# Editing a nanobody against a GLUG domain-containing protein

Target, a GLUG domain-containing protein from Bacillales (possibly a single domain of it): MNKDQNNISSIGGLVGKLNGGKIVNCSVEGTININGSATNVGSLVGSMDGGEIENSTANMKITILEDSVFSELKIVLEQINKVSERQDLIRLVDDMENSVGKPSFKEKYIAFVSNASAHSTLLSPFFSKLIEYIS

Starting nanobody: QVQLQESGGGLVQPGGSLRLSCAASGLTFSGHKVSWYRQAPGKERELVATTSTDGSSTQYADSVKGRFTISRDNAKNTVSLQMNSLKPEDTAVYYCNLLDLRGYLLNDYWGQGTQVTVSS

Co-folded model of the target and the binder:
């Protein structure tokens, strides 16, 4: 099964791919979060096979999100409506992630699931993956 | 009820080999994370070797890499630890551990341990 079929070939803050024409007197500012694969990433233009860029600026923060059980788990936790509960659970996920490779991981897992038990159906895909880090 | 039983320990000279076995009743090893731990007198229990829940990967403590091999026999419902090139510092009680996950609830099961003594 190939889960990487959602390919993003070109990403730019203003234009993904420029094959001709002009970008003149443009400004772009913001954040690009890439979750998945991308071939060409740029603050203003992702890829350029022709055209012109004149008097234009980009002030972009580009973040490449690594696929990990912890990042996926935090994305799913955003479905929890109660802000304080969501924030507490995300902190506990960070505690687990920071404990990877340490004996304390088991303690952090137990703390997480104790606080997340009301959401066990939502979180069920993650428990078997998480226990693989216990040593 | 789940029970784990270790066997195969004994006295061996440095450079020798032993094969430990862990048999389970009440639960299969298939689908579970299984580990060998050891505890020497006056020391904390430490991880020796582990298998992943699907059996696709193994991990070893640095002190035993290249000398010890963990393996699983699903037909006999046993997990084994082949210990080669044994050293006096391998002397310990060896414990089999099974992590059983039911939903989010984690259950530890431990055997009673088997003594390994490496002495000239």
């Amino acid at each position: 099964m190939n889960k990487d079929q959602n390919n993003i070939s070109s990403i730019g803050g203003l234009v993904g791919k420029l094959n001709g024409g002009k970008i003149v007197n443009c400004s772009v500012e913001g954040t690009i979060n890439i979750n998945g694969s991308a071939t060409n990433v740029g603050s203003l233009v992702g890829s350029m096979d022709g055209g012109e860029i004149e008097n234009s600026t980009a002030n972009m923060k580009i973040t490449i999100l690594e696929d990990s059980v912890f990042s996926e788990l935090k994305i799913v936790l955003e479905q929890i409506n109660k802000v304080s509960e969501r924030q507490d659970l995300i902190r506990l996920v960070d505690d687990m992630e920071n404990s990877v490779g340490k004996p304390s991981f088991k303690e952090k897992y137990i703390a997480f699931v104790s606080n997340a038990s009301a959401h066990s159906t939502l979180l069920s895909p993650f428990f078997s993956k998480l226990i693989e880090y216990i040593s | 009820q789940v029970q784990l039983q270790e066997s195969g320990g004994g006295l061996v000279q440095p450079g020798g080999s032993l094969r430990l076995s862990c048999a389970a009743s009440g639960l299969t090893f298939s689908g579970h994370k299984v580990s060998w731990y050891r505890q020497a007198p006056g020391k904390e229990r430490e991880l020796v070797a582990t298998t992943s829940t699907d059996g696709s990967s193994t991990q070893y403590a640095d002190s035993v890499k290249g000398r010890f091999t963990i393996s699983r026999d699903n037909a006999k419902n046993t997990v084994s630890l082949q210990m080669n090139s044994l050293k006096p510092e391998d002397t310990a009680v060896y414990y089999c551990n099974l992590l059983d996950l039911r939903g989010y609830l984690l259950n530890d099961y431990w055997g009673q341990g088997t003594q390994v003594t490496v002495s000239s």

Residues are numbered sequentially along each chain, not by an antibody scheme. Every structure and binding change here is a computational prediction, unconfirmed by measurement.

The site is mostly helical and lies near the target's C terminus. From the binder's CDR3 loop, Leu99, Leu101, Tyr104 and Leu106 cover a largely hydrophobic surface that includes target Tyr109, Val113, Phe127, Ile131 and Ile134. Binder Lys33 and Thr53 engage target Glu132, while binder Asp108 pairs with target Lys106. The starting nanobody is the current lead until another design outranks it.

## Leu99→Phe + Asp108→Gly

Binder Leu99 rests against target Ile134, and binder Asp108 forms a salt bridge with target Lys106. Is this design a poorer binder than the current lead?

Yes, it is predicted to be poorer, and it has no reliable pose. The larger ring may crowd the interface, or glycine may cost a useful charge and loosen CDR3; the two effects cannot be separated.

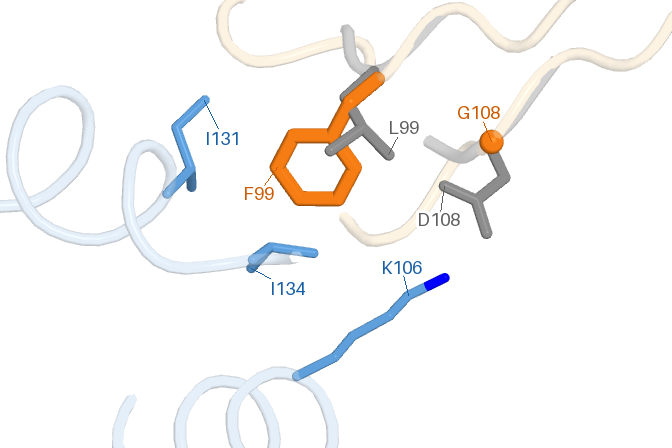
Leu99→Phe + Asp108→Gly overlaid on the earlier pose, with old side chains gray, new ones orange, and target Lys106, Ile131 and Ile134 blue. These views use one predicted model apiece and draw its polar contacts as dashes; the text counts only contacts that most of the models share.

## Lys33→Val

In CDR1, Lys33 makes a salt bridge with target Glu132 and hydrogen bonds to the target backbone at Glu132 and Ile134. Where does the valine design land relative to the current lead?

Below it in predicted binding, with its placement uncertain. Valine's side chain can make none of those polar contacts, which probably matters in this sequence background.

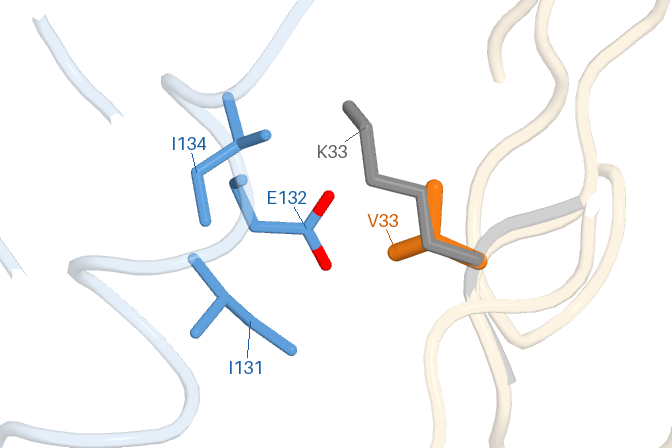
Lys33→Val overlaid on the earlier pose, beside target Ile131, Glu132 and Ile134.

## Tyr104→Val

Binder Tyr104 lies against target Val113, Ser117, Ser120 and Phe127, and its backbone hydrogen bonds to target Tyr109. Is valine here worth pursuing for binding?

No, it is expected to bind worse, and no dependable complex emerges. Lost ring contacts are one possible cause. Another is that valine, which branches next to the backbone, distorts the loop.

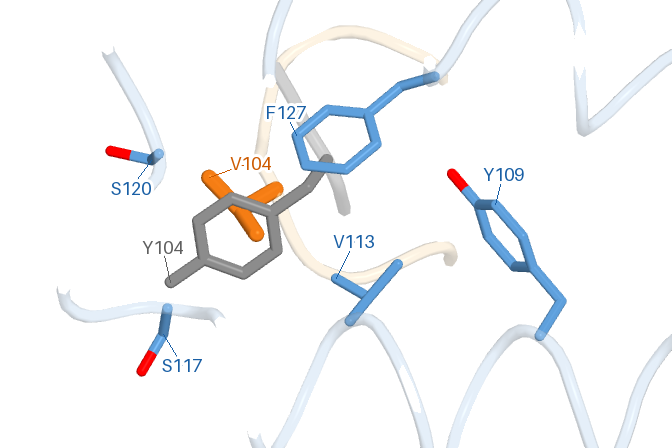
Tyr104→Val with target Tyr109, Val113, Ser117, Ser120 and Phe127.

## His32→Arg + Arg102→Glu

Neither His32 in CDR1 nor Arg102 in CDR3 touches the target consistently. Does this pair of edits reduce binding?

No, it increases predicted binding, and this design becomes the current lead. The new residues make no lasting contact either, and binder Lys33 loses its salt bridge with target Glu132. The contacts do not explain the gain, and neither edit can be credited alone.

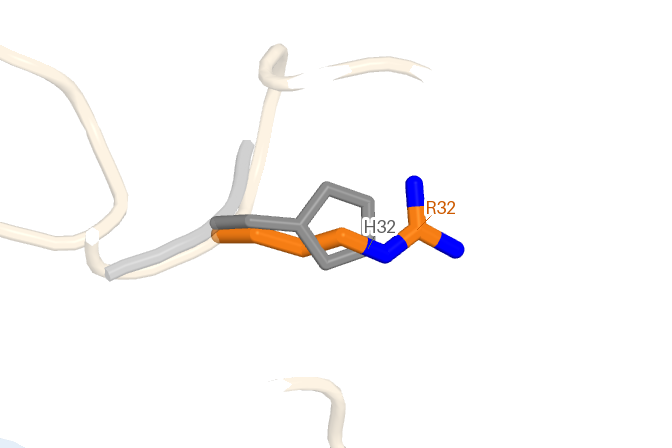
His32→Arg, with no target residue close enough to draw.

## Tyr104→Ser

Binder Tyr104 still spans target Val113, Ser117, Ser120 and Phe127. Is a design with the much smaller serine a poorer binder than the current lead?

No, it is modelled as equivalent, and the lead stays. Serine keeps the backbone hydrogen bond to target Tyr109 and still meets Val113 and Phe127. The ring therefore seems dispensable, and valine's trouble may lie in its branching, though the two backgrounds differ.

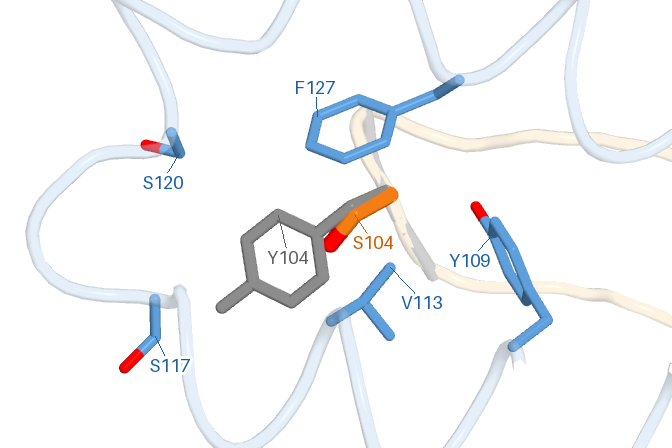
Tyr104→Ser with target Tyr109, Val113, Ser117, Ser120 and Phe127.

## Gly103→Ala + Asp108→Ser

In CDR3, Gly103 only grazes target Phe127, while Asp108 pairs with target Lys106. Where does this design land relative to the current lead?

Far below it in the prediction, with no trustworthy pose. Serine cannot supply the salt bridge, and alanine may resist a backbone turn that glycine allows. Either or both could be responsible.

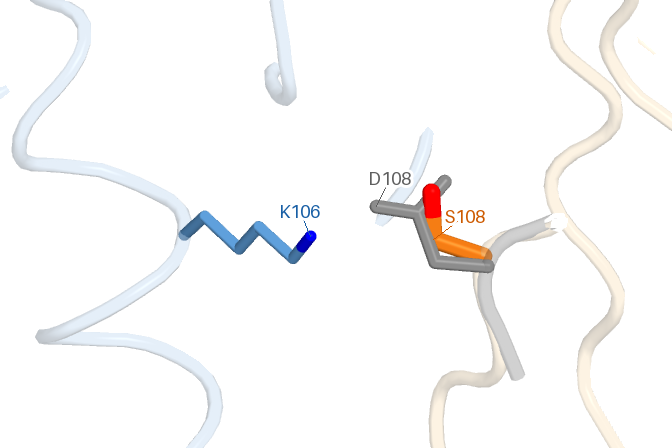
Asp108→Ser overlaid on the earlier pose, beside target Lys106.

## Asp108→Glu

This edit lengthens binder Asp108, the partner of target Lys106, by one methylene group. Is the design worth pursuing for binding?

Yes, it is predicted to bind better and becomes the current lead. Glu108 makes the same salt bridge. Its extra reach and flexibility may let the charges meet with less strain.

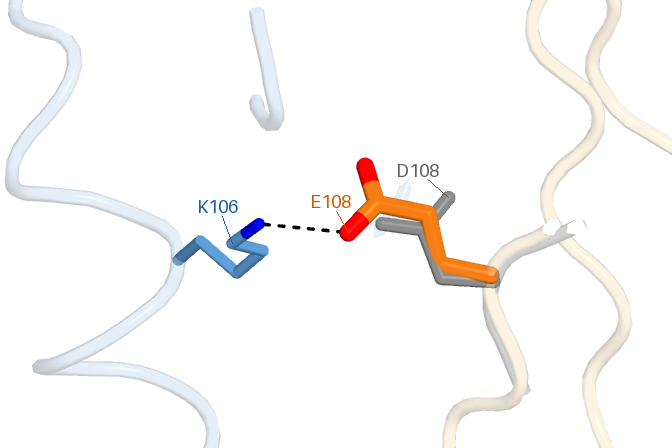
Asp108→Glu with target Lys106.

## Tyr104→Ser alongside Glu108

Binder Tyr104 retains its contacts with target Val113, Ser117, Ser120 and Phe127. Does serine reduce binding in this background?

No, computed binding holds, and the lead keeps tyrosine. Contacts with target Ser117 and Ser120 disappear, while those with Val113 and Phe127 and the backbone bond to Tyr109 survive. Covering the two target serines apparently adds little.

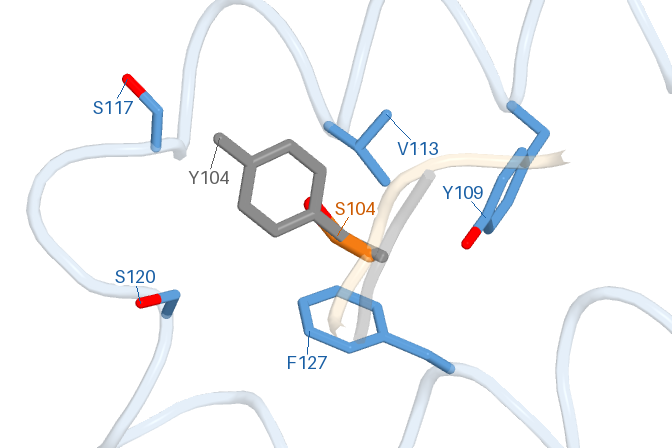
Tyr104→Ser beside target Tyr109, Val113, Ser117, Ser120 and Phe127.

## Glu108→Arg

Binder Glu108 forms the salt bridge with target Lys106. Is the arginine design a poorer binder than the current lead?

Yes, it is predicted to be far poorer. The salt bridge is gone, and Arg108 instead hydrogen bonds to the backbone of target Ser135. Binder Leu99 and Leu106 gain contact with target Ile131, but that seemingly cannot offset replacing an attractive charge pair with two positive charges.

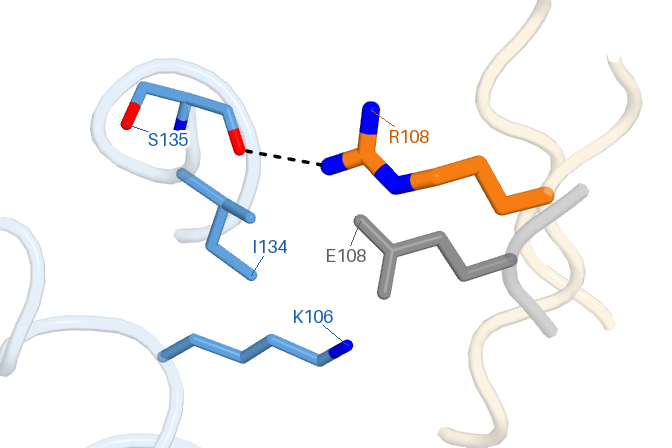
Glu108→Arg with target Lys106, Ile134 and Ser135.

## Tyr104→Arg + Leu106→Phe

Binder Tyr104 covers the patch around target Val113 and Phe127, and binder Leu106 now sits against target Lys106 and Ile134. Where does this design land relative to the current lead?

Far below it in modelled binding, and its position on the target is unresolved. Arginine may bring charge onto a nonpolar patch, and phenylalanine may be too bulky for leucine's space. Neither edit is tested alone.

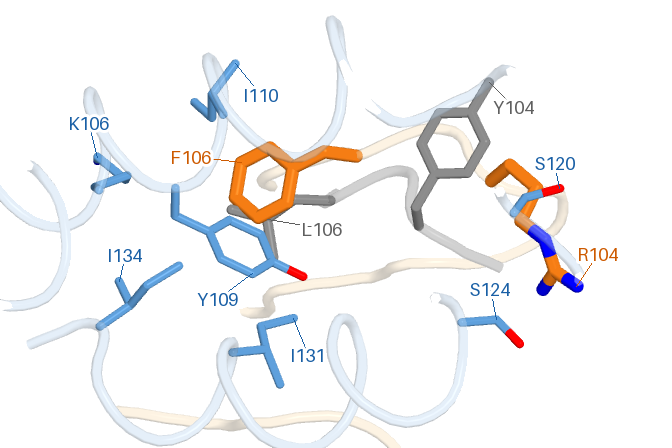
Tyr104→Arg + Leu106→Phe among target residues including Lys106, Tyr109, Ser120 and Ile134.

## Ser52→Thr + Tyr104→Phe

Ser52 in CDR2 just brushes target Glu132, while binder Tyr104 lies over target Val113, Ser117, Ser120 and Phe127. Is this design worth pursuing for binding?

No, it is predicted to bind worse. Yet Phe104 keeps all of tyrosine's contacts, Thr52 presses against target Glu132, and binder Lys33 regains its salt bridge there. The contacts leave this loss unexplained.

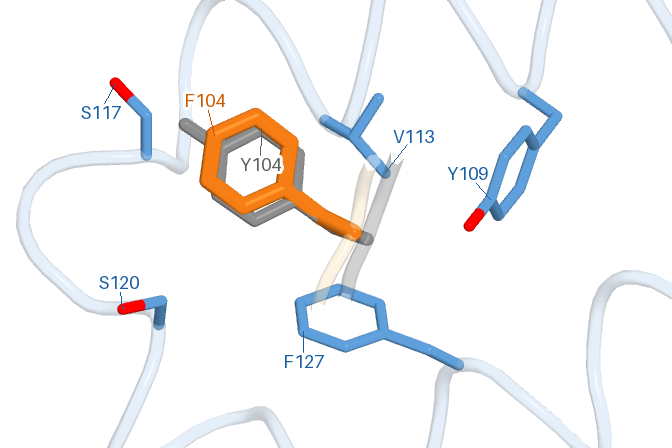
Tyr104→Phe with target Tyr109, Val113, Ser117, Ser120 and Phe127.

## Thr53→Ser + Glu108→Asp

Thr53 in CDR2 nestles against target Ile131 and Glu132 and hydrogen bonds to the latter. Binder Glu108 pairs with target Lys106. Does trimming both side chains reduce binding?

Yes, it reduces predicted binding. The hydrogen bonds and salt bridge remain, but Ser53 loses threonine's packing. Aspartate at 108 already ranks below glutamate as a single edit, so the share due to serine is unclear.

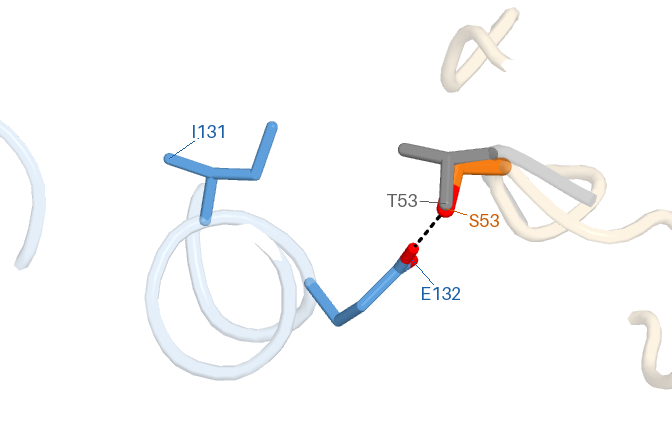
Thr53→Ser with target Ile131 and Glu132.

## Ser52→Arg + Leu106→Phe

Binder Ser52 makes only glancing contact with target Glu132, and binder Leu106 leans on target Lys106 and Ile134. Is this design a poorer binder than the current lead?

Yes, it is computed to be much poorer, with no convincing bound arrangement. Both edits add bulk that may not fit. Phe106 appears in two large losses, which makes it suspect, but each time an arginine edit accompanies it.

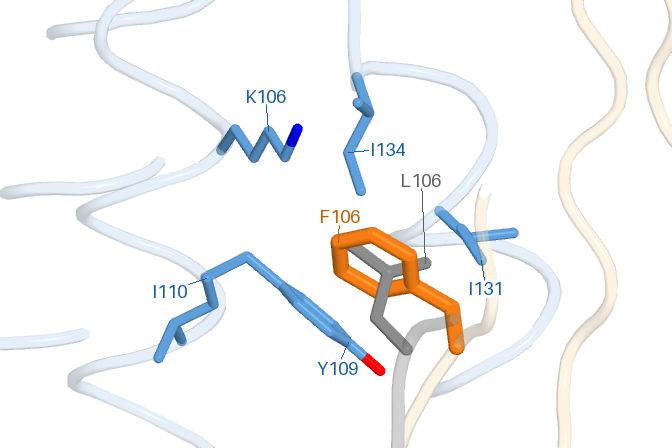
Leu106→Phe with target Lys106, Tyr109, Ile110, Ile131 and Ile134.

## Lys33→Val alongside Arg32, Glu102 and Glu108

Binder Lys33 now touches target Glu132 without a salt bridge and hydrogen bonds to the target backbone at Ile131, Glu132 and Ile134. Where does the valine design land relative to the current lead?

Far above it in predicted binding, making it the current lead. The nanobody shifts on the target, and Val33 settles against target Ile131 and Ile134. Binder Ser35 and Tyr37 gain hydrogen bonds to target Lys106, and binder Leu47 meets target Pro103. In exchange, binder Thr53 loses its backbone bond to target Glu132, and binder Leu99 and Leu101 leave target Ile134 and Ile131, respectively.

A compact nonpolar side chain plausibly suits the two isoleucines and permits the new fit. Because the same edit hurts the starting nanobody, its benefit appears to depend on one or more of the edits carried forward since. Lysine may also be cheaper to give up once its salt bridge is gone.

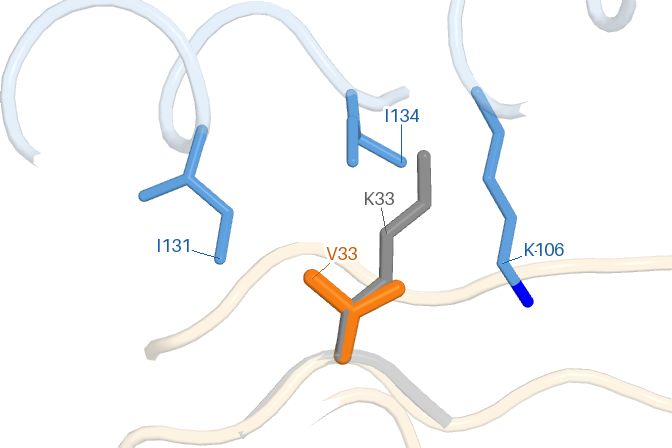
Lys33→Val with the binders superimposed, beside target Lys106, Ile131 and Ile134.

## Ser52→Asp + Gln59→Lys

In the shifted pose, the backbone of binder Ser52 hydrogen bonds to target Ser135. Gln59, also in CDR2, bonds to the backbone of target Gly101 and touches target Lys102, Pro103 and Ser135. Is this design worth pursuing for binding?

No, it is expected to bind far worse and cannot be placed with confidence. Like charges may be the problem: aspartate would lie near the target's C terminus, and lysine near target Lys102. Their separate effects are unknown.

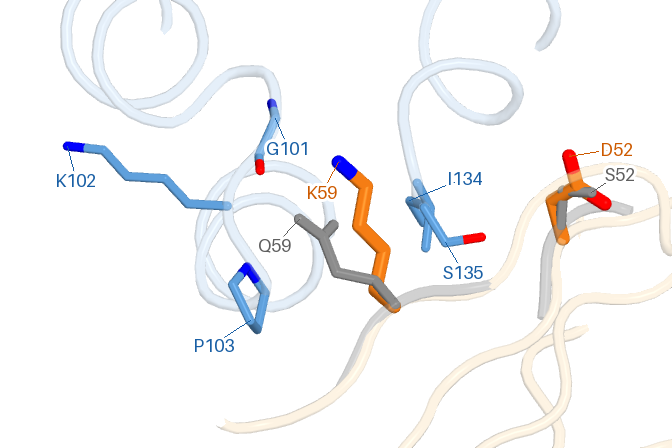
Ser52→Asp + Gln59→Lys overlaid on the earlier pose, with target Gly101, Lys102, Pro103, Ile134 and Ser135.

## Tyr104→Ser alongside Val33

Binder Tyr104 now contacts only target Ser120. Does replacing it with serine reduce binding?

No, predicted binding holds, and the lead is unchanged. Ser104 touches target Phe127 instead. Serine's tolerance in three backgrounds suggests that the ring contributes little in either pose.

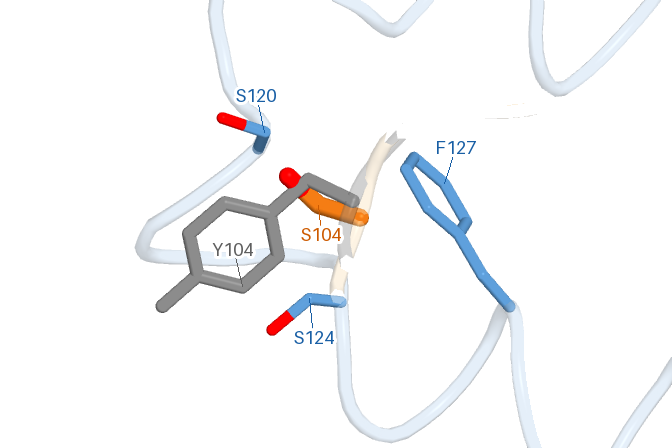
Tyr104→Ser with target Ser120, Ser124 and Phe127.

## Leu105→Ile

Leu105 in CDR3 has no persistent contact with the target. Is the isoleucine design a poorer binder than the current lead?

No, it is modelled as an equivalent binder, and the edit is not kept. Ile105 also stays off the target, so exchanging these similar side chains probably leaves the interface undisturbed.

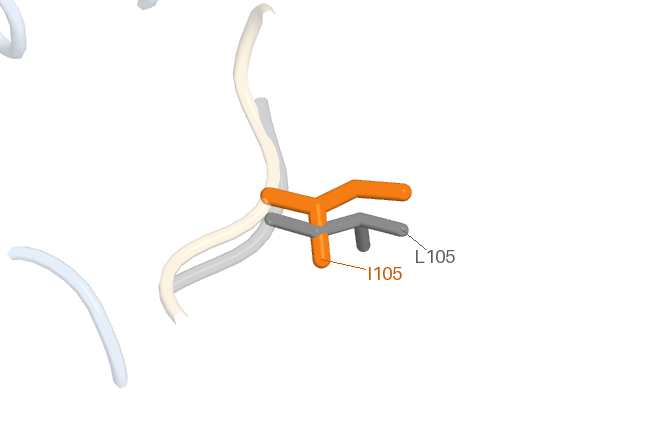
Leu105→Ile, with no target residue near enough to show.

## Thr53→Ser

Binder Thr53 still fits against target Ile131 and Glu132 and hydrogen bonds to Glu132. Where does the serine design land relative to the current lead?

Far below it in computed binding, with no well-defined pose. Serine keeps the hydroxyl but lacks the methyl group. That methyl probably supplies packing and may hold the hydroxyl in position for its bond.

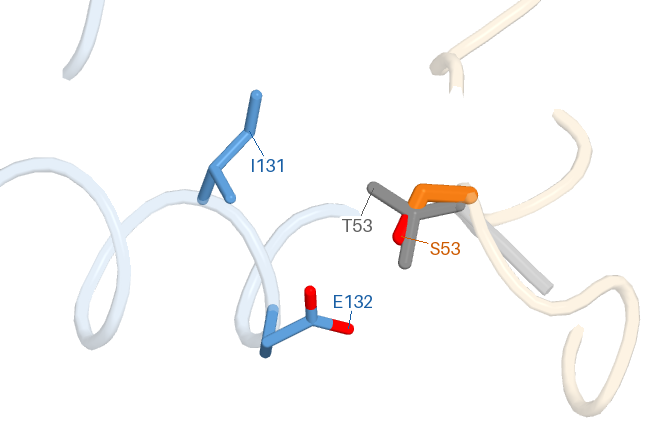
Thr53→Ser overlaid on the earlier pose, beside target Ile131 and Glu132.

## What the target wants from a binder

The best design overall carries His32→Arg + Lys33→Val + Arg102→Glu + Asp108→Glu. It is predicted to bind far better than the starting nanobody, and its interface is modelled with confidence.

Its sequence: QVQLQESGGGLVQPGGSLRLSCAASGLTFSGRVVSWYRQAPGKERELVATTSTDGSSTQYADSVKGRFTISRDNAKNTVSLQMNSLKPEDTAVYYCNLLDLEGYLLNEYWGQGTQVTVSS

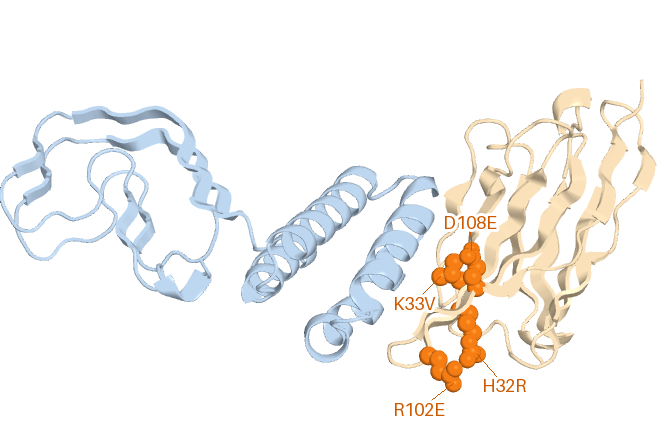
The final complex, with the target pale blue, the binder pale orange and the side chains that differ from the start as orange spheres.

The predictions favor aliphatic side chains over the target's hydrophobic surface. Binder Val33 covers target Ile131 and Ile134, binder Leu99 and Leu106 share target Tyr109 and Ile110, and binder Leu101 meets target Phe127. Valine at 33 is favored only in the background containing Arg32, Glu102 and Glu108.

They also favor polar partners for target Lys106. In the earlier pose, glutamate at binder position 108 serves best of those tried. In the final pose, binder Ser35, Tyr37 and Asn97 supply hydrogen bonds, and that salt bridge is not among the contacts. In CDR2, the predictions favor threonine at 53, with both hydroxyl and methyl, against target Ile131 and Glu132, while uncharged Ser52, Ser57 and Gln59 surround target Ser135.

Binder position 104 accepts tyrosine or serine, and 105 accepts leucine or isoleucine. In the backgrounds tried, the predictions argue against arginine at 108, serine at 53 and valine at 104. More tentatively, since the evidence comes from paired edits, they disfavor phenylalanine at 99 or 106, a neutral residue at 108, and new charges at 52, 59 or 104.